# Tuning an antibody against a TlpA family disulfide reductase

The starting design is an antibody Fv modelled against a TlpA family protein disulfide reductase from the Chryseobacterium group, with loops from both chains meeting the target.

Starting design: VH: EVQLVQSGAEVKKPGESLKISCKGSGYTFTSYWVGWVRQMPGKGLEWMGMISAKYDNDYYSEKFKVQVTISADKSISTAYLQWSSLKASDTAMYYCARGSAANQFALAYWGQGTLVTVSS VL: DIVMTQTPLSLSVTPGQPASISCRSSQSDLESYGYIQPHWYLQKPGQSPQLLIYETSNRASGVPDRFSGSGSGTDFTLKISRVEAEDVGVYYCMQSPGPFNTFGQGTKVEIK

Target: MKRFAIGLAIIGSTLLNAQAIDNIVAKNIEGKNVALKDMNNEKPLVMSFWATWCLPCMEELNVVNENLEEWKKERDFDFVAVSTDDPRTVAKVKTVVKGKGWEFDQVLLDSSQSIKRQLNVNNVPTTLVYYKNKLVYSHVGYVPGDEVTLFEELKKLQ

Predicted starting complex, target first:
């Protein structure tokens, strides 16, 4: 039996989830500190949790990267890939990103798993979308076509 | 039908090199990790490491990191486990395994095993 | 360092009776991954291992419903509601997720 990723309908908006990202600071793959509140602005913030050992994550991120420029012309958003690689594998993150030529708005390192825990991300791949300080989309897993569904949901955001 | 077919049993002496193989069929080889598992005589299962042929990306258990080399050739859908200098303690059954579509680490498919015997 | 500890290591069961195998992960592994969802395997004598349960409680295809898995945190259990002769072999739990899978030591189940 194949396991389908269960797309959860909107988890009722909670002040906790919106507040959780305002205090998050993480290093990116270039070693710079990035504050998530600076990215939680007027446009949607897409957070894609992944790991270098996660093959469906890699498939999803490749497809998103291929479409990102054209999607942003139609509906603008920030796309942030959040690596959940721990200290044993985090060194591989930069090499993978550069080798694939991914040009996301940010690639953040969550090697301590603190962002993952704060946002209740239990599995990779997981996609969260924040808009106007609310969690408006949550999806666990990836099958081909889920990236189109994500973009359709982004276009609906007022 | 998904199958993993391993190379045949090997009898070797200490210091010799060895490369054993695992050929995948019935699926897109590059879409899954191929993992390697050791079972010493009378002992339990030990995870050795894995490789993705698509990304040329490997991970080793710390215990095996300097003892073996894991590789793959995607053109023939085959993964390899290799020793540059065998020791008697390398005597074991070696399995390759692949995860399910639902969970890449739920090892639903196993090769038949390759018995490696290293003795003087 | 073993991150999955199985108890008992050996179990002798009268046919038709239940059996229960425990598997415990270290607290440091839980902290590293945030959750543990082990898989369970059976290795029958002379055979390759076969997947029984994945992600704590899901039966793999073709596995009889007398096998069930449960648990959370660091403590997990495989149960066989009525042991049959073909259930003999060695049972292993395996830590997941991540690229550094770790098997428990194995639990040998025999019919007495």
């Amino acid at each position: 039996m194949k396991r389908f990723a269960i797309g959860l309908a909107i988890i009722g908006s909670t002040l906790l989830n919106a507040q959780a990202i305002d205090n998050i600071v993480a290093k990116n793959i270039e070693g710079k500190n990035v504050a998530l509140k600076d990215m939680n602005n007027e446009k949607p913030l897409v957070m894609s949790f992944w790991a270098t050992w996660c093959l469906p994550c890699m498939e999803e991120l490749n497809v998103v990267n291929e479409n990102l420029e054209e999607w942003k012309k139609e509906r603008d958003f920030d796309f942030v890939a959040v690596s959940t690689d721990d200290p044993r594998t985090v060194a591989k993150v930069k090499t993978v990103v550069k080798g694939k030529g991914w040009e996301f708005d940010q690639v953040l390192l969550d090697s301590s798993q603190s962002i993952k825990r704060q946002l209740n991300v239990n599995n990779v791949p997981t996609t969260l979308v924040y808009y106007k300080n609310k969690l408006v989309y949550s999806h666990v897993g990836y099958v081909p076509g889920d990236e189109v569904t994500l973009f359709e949901e982004l276009k609906k955001l007022q | 039908e998904v199958q993993l077919v391993q190379s045949g049993a090997e009898v070797k002496k200490p210091g010799e090199s060895l490369k054993i193989s695992c050929k995948g069929s019935g699926y897109t080889f590059t879409s899954y990790w191929v993992g390697w598992v050791r079972q010493m005589p009378g002992k339990g299962l030990e995870w050795m490491g894995m490789i993705s042929a698509k990304y040329d990306n490997d991970y080793y258990s710390e215990k095996f990191k300097v003892q073996v080399t894991i590789s793959a050739d995607k053109s023939i859908s085959t993964a390899y486990l290799q020793w540059s200098s065998l020791k008697a303690s390398d005597t074991a059954m070696y399995y390759c395994a692949r995860g399910s579509a639902a969970n890449q680490f739920a090892l639903a498919y196993w090769g038949q095993g390759t018995l490696v015997t290293v003795s003087s | 360092d073993i991150v999955m500890t199985q108890t008992p290591l050996s179990l002798s069961v009268t046919p038709g009776q239940p059996a229960s195998i425990s598997c415990r992960s270290s607290q440091s592994d839980l902290e590293s991954y945030g959750y543990i969802q082990p898989h369970w395997y059976l290795q029958k004598p002379g055979q390759s291992p076969q997947l029984l349960i994945y992600e704590t409680s899901n039966r793999a295809s073709g596995v009889p419903d007398r096998f069930s898995g449960s648990g959370s945190g660091t403590d997990f259990t495989l149960k066989i509601s009525r042991v049959e002769a073909e259930d003999v072999g060695v049972y292993y739990c395996m830590q997941s997720p991540g690229p550094f899978n770790t098997f428990g030591q194995g639990t040998k189940v025999e019919i007495k």

Numbering runs sequentially along each chain. Antibody residues are labelled heavy-chain or light-chain, and unlabelled residues belong to the target.

Heavy-chain Trp33, Tyr59 and Phe105 and light-chain Pro99 gather around the target's Trp53. Heavy-chain Tyr55 lies against the target's Leu55, Met58 and Lys100, while light-chain Phe100 covers its Arg88 and Thr89. All structures and binding effects here are computed, and none has been tested experimentally.

Each variant is built on the best design so far, called the incumbent.

## Variant 1

Heavy-chain Trp33 contacts Trp53 and Leu55, heavy-chain Ser52 grazes Leu55, and light-chain Asp29 has no lasting contact. How does binding compare after heavy-chain W33Y and S52A and light-chain D29L?

Result: The variant is predicted to bind more tightly and becomes the incumbent. Heavy-chain Tyr33 preserves the packing and the hydrogen bond to Trp53's backbone, and heavy-chain Ala52 settles against Leu55, which plausibly prefers a methyl to a hydroxyl. Light-chain Leu29 stays off the target, while the light-chain Pro97 backbone bonds to Arg88. No single change can claim the gain.

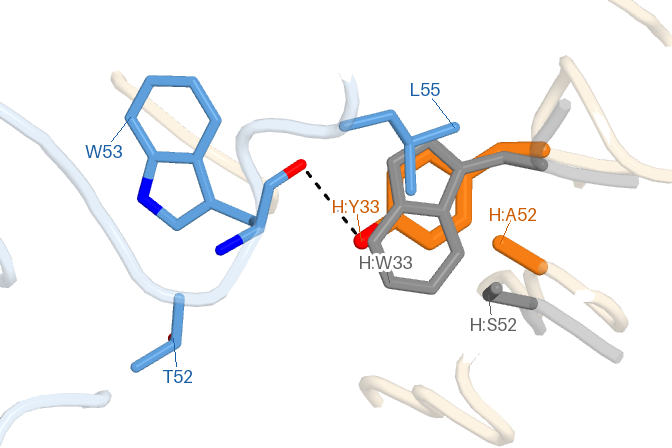
Heavy-chain W33Y and S52A beside target Thr52, Trp53 and Leu55, with old side chains gray, new ones orange and target residues blue. Only one of the repeated predictions is pictured each time, with dashes for its possible hydrogen bonds; the text goes by what most predictions agree on, which may be fewer bonds.

## Variant 2

Heavy-chain Tyr55 rests on Leu55, Met58 and Lys100, whereas heavy-chain Gly99 has no stable contact. What is the consequence of heavy-chain Y55F and G99A?

Result: Enhanced predicted binding, so both changes are kept. Heavy-chain Phe55 adds packing against Glu59 and bonds through its backbone to Lys100, and heavy-chain Gln104 gains a hydrogen bond to Leu55's backbone. A less polar ring may sit better on this helical patch, though heavy-chain Ala99, still out of contact, could help by stiffening its loop.

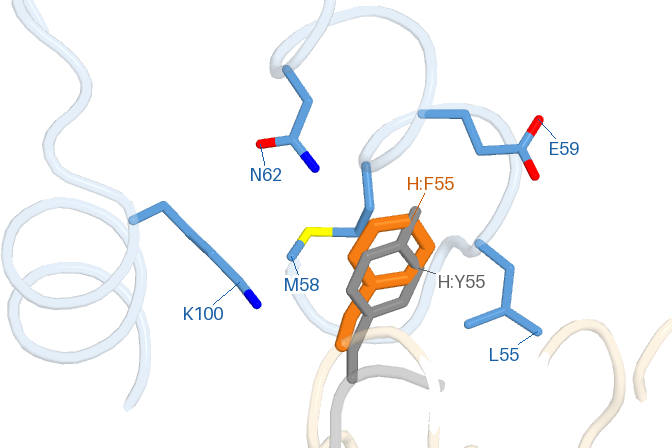
Heavy-chain Y55F with target Leu55, Met58, Glu59 and Lys100.

## Variant 3

Heavy-chain Asp58 holds Lys92 by a salt bridge and a backbone hydrogen bond, and light-chain Tyr35 brushes Asn122. Can heavy-chain D58F with light-chain Y35N out-bind the incumbent?

Result: No, the prediction is roughly a tie, and the incumbent stays. Heavy-chain Phe58 retains only the backbone bond, and light-chain Asn35 makes no lasting contact. Either the salt bridge is dispensable, or new contacts, including hydrogen bonds from light-chain Tyr33 to Asp86 and Arg88, offset its loss.

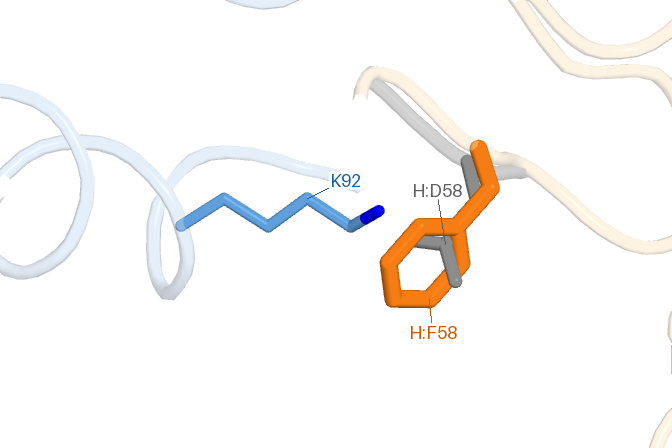
Heavy-chain D58F beside target Lys92.

## Variant 4

Heavy-chain Phe105 and light-chain Pro99 both press against Trp53, the proline also meeting Thr89. What do heavy-chain F105M and light-chain P99N do to binding?

Result: They greatly weaken predicted binding. Both replacements keep the same partners, and although heavy-chain Asp58 loses its salt bridge, the contacts hardly explain so large a drop. Rigid rings may cradle Trp53 better than flexible or polar side chains do.

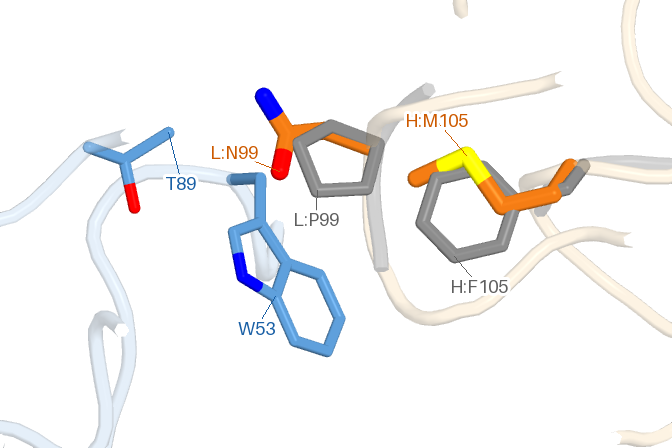
Light-chain P99N and heavy-chain F105M with target Trp53 and Thr89.

## Variant 5

Heavy-chain Asp58 pairs with Lys92, and heavy-chain Gln104 bonds to Leu55's backbone. Should heavy-chain D58Y with Q104L count as a gain-of-binding variant?

Result: No, it is predicted to lose binding. Heavy-chain Tyr58 gives up the salt bridge, and heavy-chain Leu104 trades a hydrogen bond for packing against Trp53 and Leu55. Since variant 3 tolerates an aromatic in place of that aspartate, the missing glutamine amide is the likelier cause.

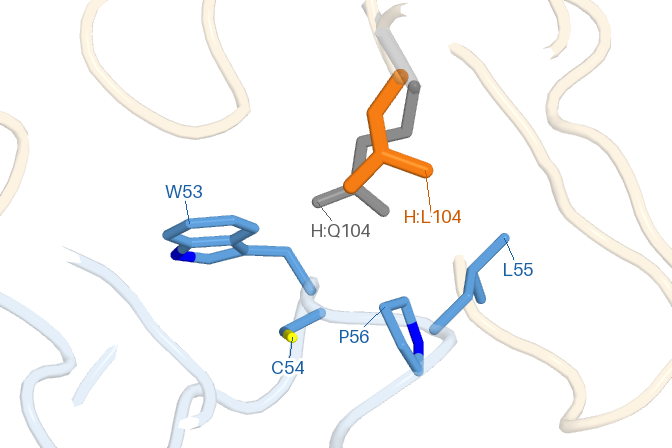
Heavy-chain Q104L with target Trp53, Cys54, Leu55 and Pro56.

## Variant 6

Heavy-chain Phe55 covers the helical patch, heavy-chain Asn57 bonds to Thr52's backbone, and light-chain Tyr33 skims Gln113. Are heavy-chain F55Y and N57D with light-chain Y33F worth synthesizing for tighter binding?

Result: No, predicted binding is far worse. Heavy-chain Tyr55 loses Met58 and Glu59, and light-chain Phe33 makes only glancing contacts. Heavy-chain Asp57 leaves Thr52 for a salt bridge with Lys92, while heavy-chain Asp58 loses both links to that lysine. The added charge may disrupt the loop's polar network by competing for Lys92.

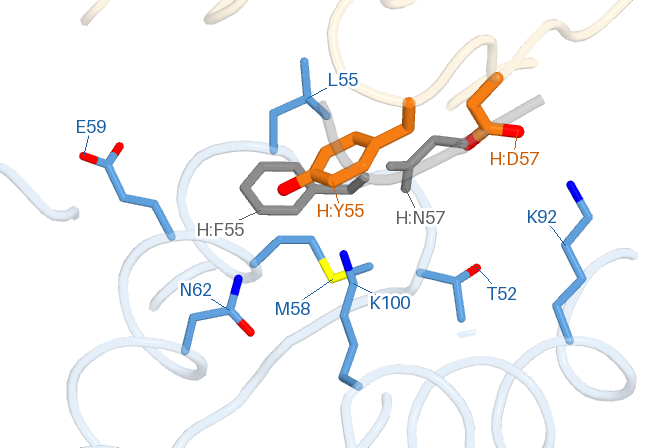
Heavy-chain F55Y and N57D with target Thr52, Met58, Glu59 and Lys92.

## Variant 7

Heavy-chain Tyr33 bonds to Trp53's backbone and leans on Leu55. Heavy-chain Ser31 just reaches Leu55, as light-chain Gly98 does Trp53. How does binding compare after heavy-chain S31F and Y33L and light-chain G98I?

Result: The variant is predicted to bind much more weakly than the incumbent. No reliable bound arrangement emerges, so its contacts are unknown. Leucine lacks tyrosine's hydroxyl, and the bulkier replacements may crowd the site, but these explanations are conjecture.

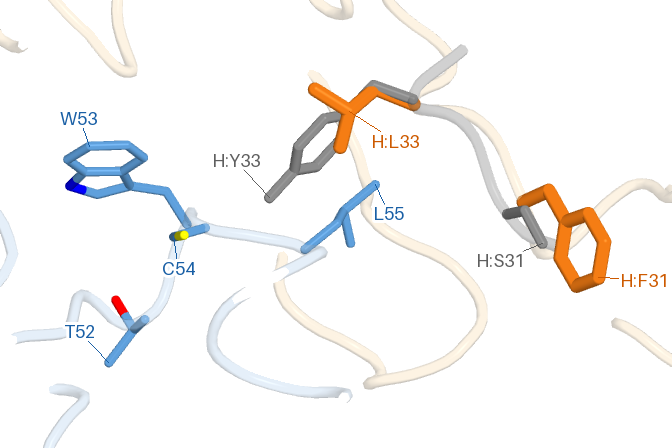
Heavy-chain Y33L and S31F with target Thr52, Trp53, Cys54 and Leu55.

## Variant 8

Light-chain Gly98 lies at the edge of Trp53, and light-chain Phe100 rests on Arg88 and Thr89. What follows from light-chain G98V and F100D?

Result: Sharply reduced binding in the model. Light-chain Val98 meets Arg88, but light-chain Asp100 scarcely reaches it and forms no salt bridge. An opposite charge seems a poor substitute for a ring lying against arginine, although replacing glycine may also strain the loop.

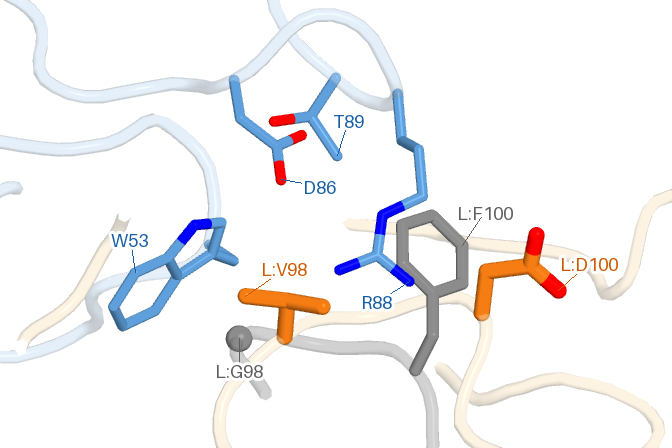
Light-chain G98V and F100D with target Trp53, Arg88 and Thr89.

## Variant 9

Heavy-chain Tyr33, Ala52 and Phe55 all touch the target's Leu55. What does reverting them through Y33W, A52S and F55Y do?

Result: It weakens predicted binding. Heavy-chain Trp33 adds packing against Trp53, but heavy-chain Ser52 nearly loses Leu55. Heavy-chain Tyr55 bonds to Asn62 while giving up Glu59 and the backbone bond to Lys100. This supports the three incumbent residues as a group, without ranking them.

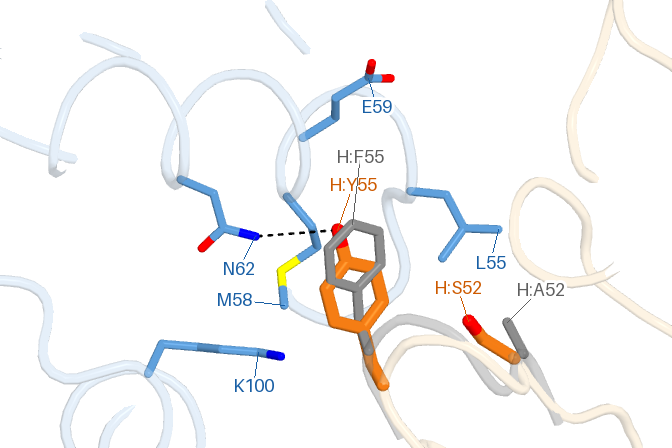
Heavy-chain F55Y and A52S with target Leu55, Glu59, Asn62 and Lys100.

## Variant 10

Heavy-chain Asp58 pairs with Lys92, while heavy-chain Tyr59 hydrogen-bonds to Thr52's side chain and the backbones of Thr52 and Trp53. Can heavy-chain D58N with Y59W out-bind the incumbent?

Result: No, it is predicted to fall short. The salt bridge disappears, and heavy-chain Trp59 packs in the same area without those hydrogen bonds. Given the tie in variant 3, losing the tyrosine hydroxyl probably matters more than losing the charge.

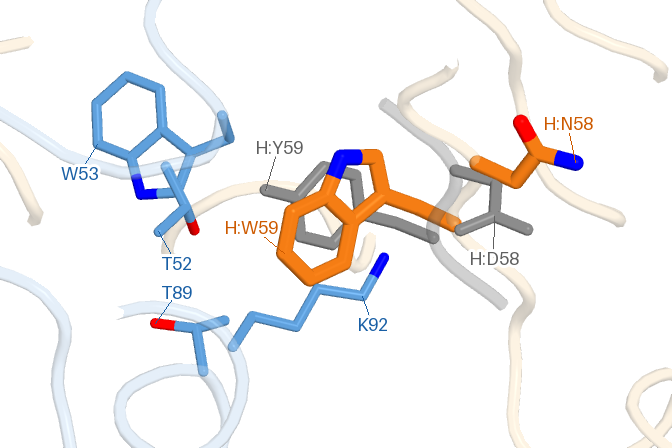
Heavy-chain Y59W and D58N with target Thr52, Trp53, Thr89 and Lys92.

## Variant 11

Heavy-chain Gln104 reaches Leu55's backbone, and light-chain Tyr33 lightly touches Gln113. Is heavy-chain Q104N with light-chain Y33G a gain-of-binding variant?

Result: No, the computed loss is large. Heavy-chain Asn104, one methylene shorter, makes no lasting contact, suggesting that the amide needs glutamine's reach. Light-chain Gly33 only grazes Arg117 and may also loosen its loop.

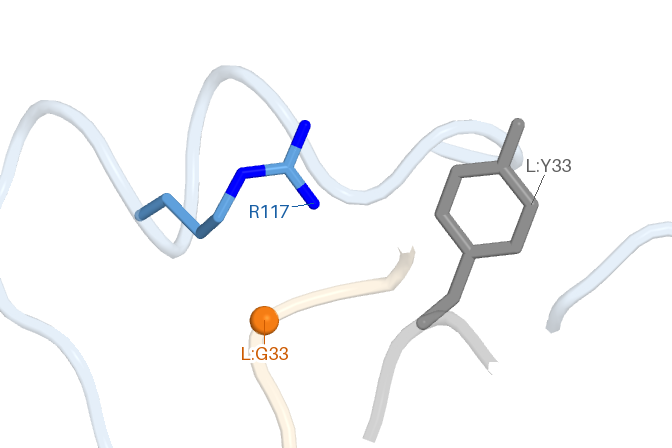
Light-chain Y33G near target Arg117, with the old binder overlaid on the new pose.

## Variant 12

Heavy-chain Asn57 and Gln104 bond to the target backbone at Thr52 and Leu55 respectively, and light-chain Tyr33 brushes Gln113. Do heavy-chain N57D and Q104P with light-chain Y33F merit synthesis for tighter binding?

Result: No, the variant is expected to bind far worse. Heavy-chain Asp57 again turns to Lys92, and heavy-chain Pro104 has no stable contact. Light-chain Phe33 nestles against Trp53, Thr84, Gln113 and Lys116, but that packing apparently cannot repay the lost hydrogen bonds.

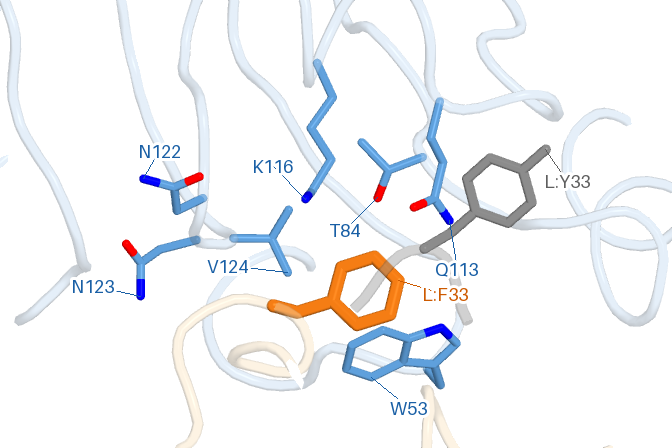
Light-chain Y33F near target Trp53, Thr84, Gln113 and Lys116, with the old binder overlaid on the new pose.

## Variant 13

Light-chain Tyr33 and Tyr35 only skim the target's Gln113 and Asn122 respectively. How does binding compare after light-chain Y33T and Y35M?

Result: The variant is predicted to bind about as well as the incumbent, which stays. Light-chain Thr33 grazes Gln113 and Lys116, and light-chain Met35 has no lasting partner. Neither ring seems essential in this design.

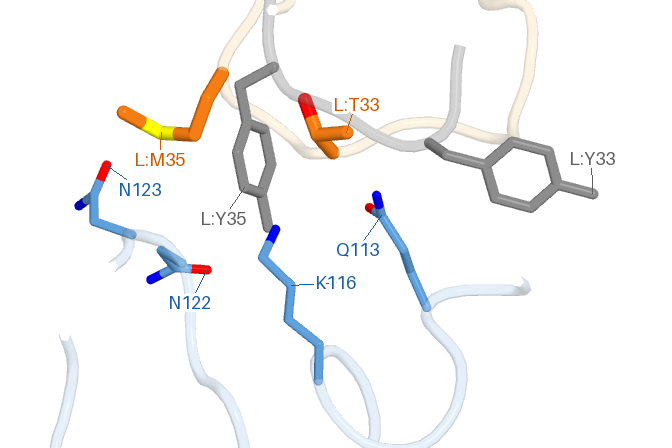
Light-chain Y33T and Y35M near target Gln113, Lys116 and Asn122, with the old binder overlaid on the new pose.

## Variant 14

Heavy-chain Ala102 has no stable contact, and light-chain Pro97 just reaches Arg88. What is the consequence of heavy-chain A102V and light-chain P97E?

Result: Enhanced predicted binding, making this the incumbent. Light-chain Glu97 bonds to Arg88 through its backbone, and heavy-chain Val102 brushes Met1. Light-chain Tyr33 gains packing against Gln113 and a backbone-to-backbone bond with Val124. With no new salt bridge, a shift in how the loops sit is a likelier explanation than charge pairing.

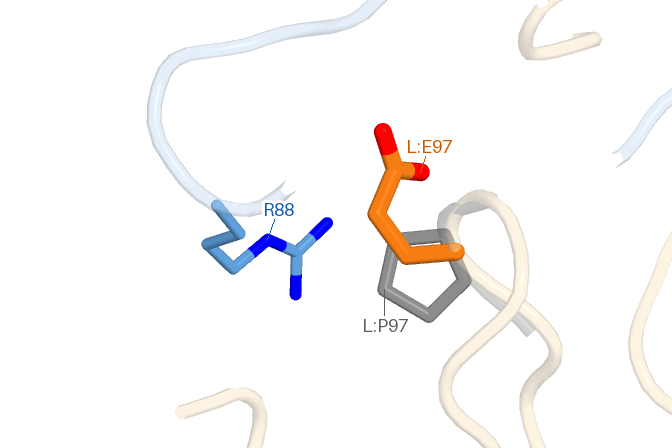
Light-chain P97E beside target Arg88.

## Variant 15

Heavy-chain Asp58 holds Lys92, heavy-chain Gln104 now bonds to the backbones of Trp53 and Leu55, and light-chain Phe100 covers Arg88 and Thr89. What do heavy-chain D58Y and Q104F with light-chain F100N do?

Result: They severely weaken predicted binding. The model finds no trustworthy placement, leaving no contacts to interpret. Removing both the glutamine amide and the light-chain ring is a plausible cause, consistent with variants 5 and 8.

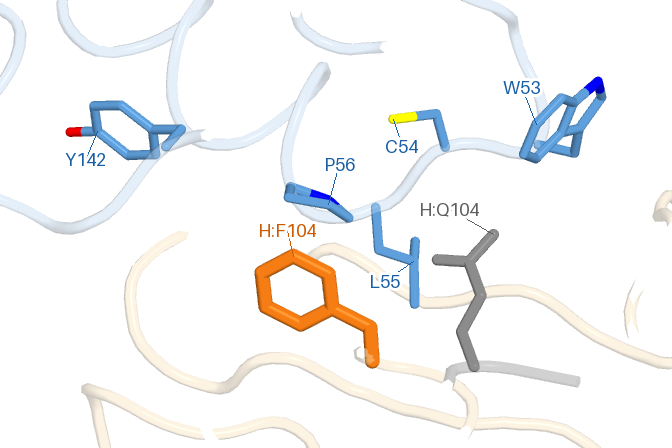
Heavy-chain Q104F with target Trp53, Leu55, Pro56 and Tyr142.

## Variant 16

Heavy-chain Asn57 bonds to Thr52's backbone, heavy-chain Ala101 lacks a steady partner, and light-chain Pro99 touches Trp53 and Thr89. Can heavy-chain N57Y and A101I with light-chain P99V out-bind the incumbent?

Result: No, it falls far short in the prediction. Heavy-chain Tyr57 meets Met58 and Val96, heavy-chain Ile101 meets Trp53 and Pro56, and light-chain Val99 keeps only Trp53. The hydrogen bonds made by heavy-chain Asn57 and Gln104 vanish, suggesting that added bulk displaces more valuable polar contacts.

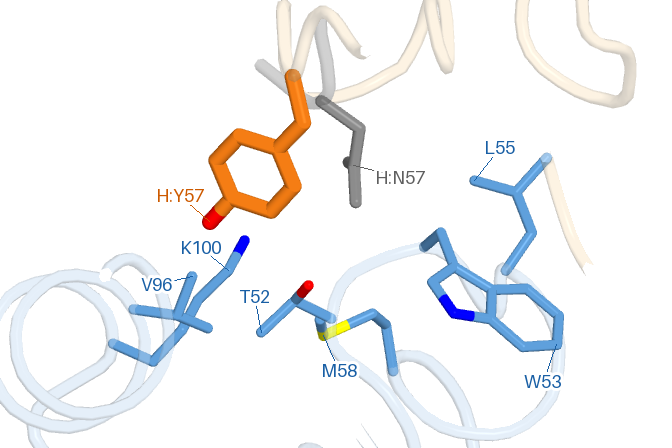
Heavy-chain N57Y with target Thr52, Met58 and Val96.

## Variant 17

Heavy-chain Lys54 forms a salt bridge with Glu59, and light-chain Phe100 lies on Arg88 and Thr89. Is heavy-chain K54Y with light-chain F100Q worth making for tighter binding?

Result: No, modelled binding is much worse. Heavy-chain Tyr54 bonds to Asn62 and, through its backbone, Lys100, but the salt bridge goes and heavy-chain Phe55 slips off Glu59. Light-chain Gln100 hardly reaches Arg88. Either site could account for the loss.

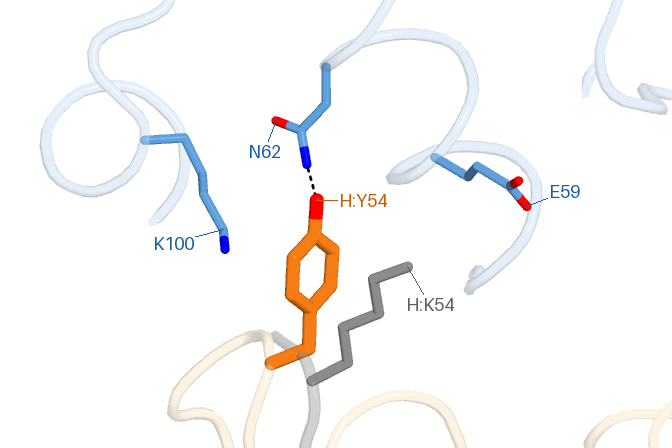
Heavy-chain K54Y with target Glu59, Asn62 and Lys100.

## The final design

Variant 14 is the overall best, with a confidently modelled interface and far better predicted binding than the start. It carries heavy-chain W33Y, S52A, Y55F, G99A and A102V, plus light-chain D29L and P97E.

Final design: VH: EVQLVQSGAEVKKPGESLKISCKGSGYTFTSYYVGWVRQMPGKGLEWMGMIAAKFDNDYYSEKFKVQVTISADKSISTAYLQWSSLKASDTAMYYCARASAVNQFALAYWGQGTLVTVSS VL: DIVMTQTPLSLSVTPGQPASISCRSSQSLLESYGYIQPHWYLQKPGQSPQLLIYETSNRASGVPDRFSGSGSGTDFTLKISRVEAEDVGVYYCMQSEGPFNTFGQGTKVEIK

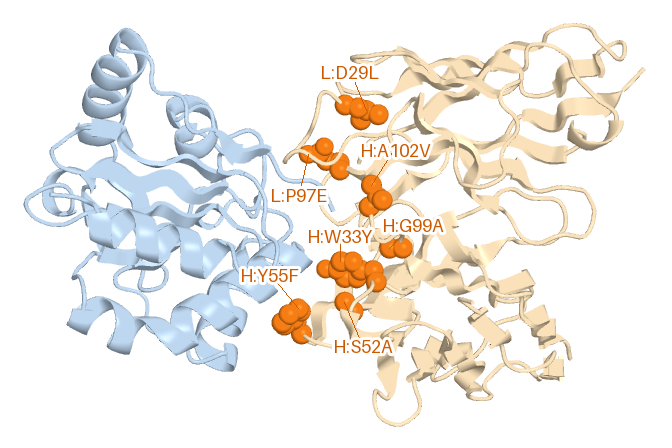
The final complex, with the target pale blue, the binder pale orange and side chains that differ from the start as orange spheres.

## What this target wants

The predictions favor close packing around the target's Trp53 and Leu55, combined with hydrogen bonds to the nearby backbone. Because changes always come in groups, individual preferences are inferred.

For packing, they favor a small nonpolar residue at heavy-chain Ala52 and rings at heavy-chain Phe55 and Phe105 and light-chain Pro99. Light-chain Phe100 supplies an aromatic face for Arg88 and Thr89. For hydrogen bonding, they favor hydroxyls at heavy-chain Tyr33 and Tyr59 and neutral amides at heavy-chain Asn57 and Gln104.

The salt bridge from heavy-chain Lys54 to Glu59 may be worth keeping, while heavy-chain Asp58 and light-chain Tyr35 look more negotiable. Light-chain Tyr33 packs extensively in the final model, but its contacts vary too much between designs to support a firm rule.

The predictions argue against trading hydrogen bonds to the target backbone for hydrophobic bulk, putting an acid in place of heavy-chain Asn57, shortening heavy-chain Gln104, or making light-chain Phe100 polar.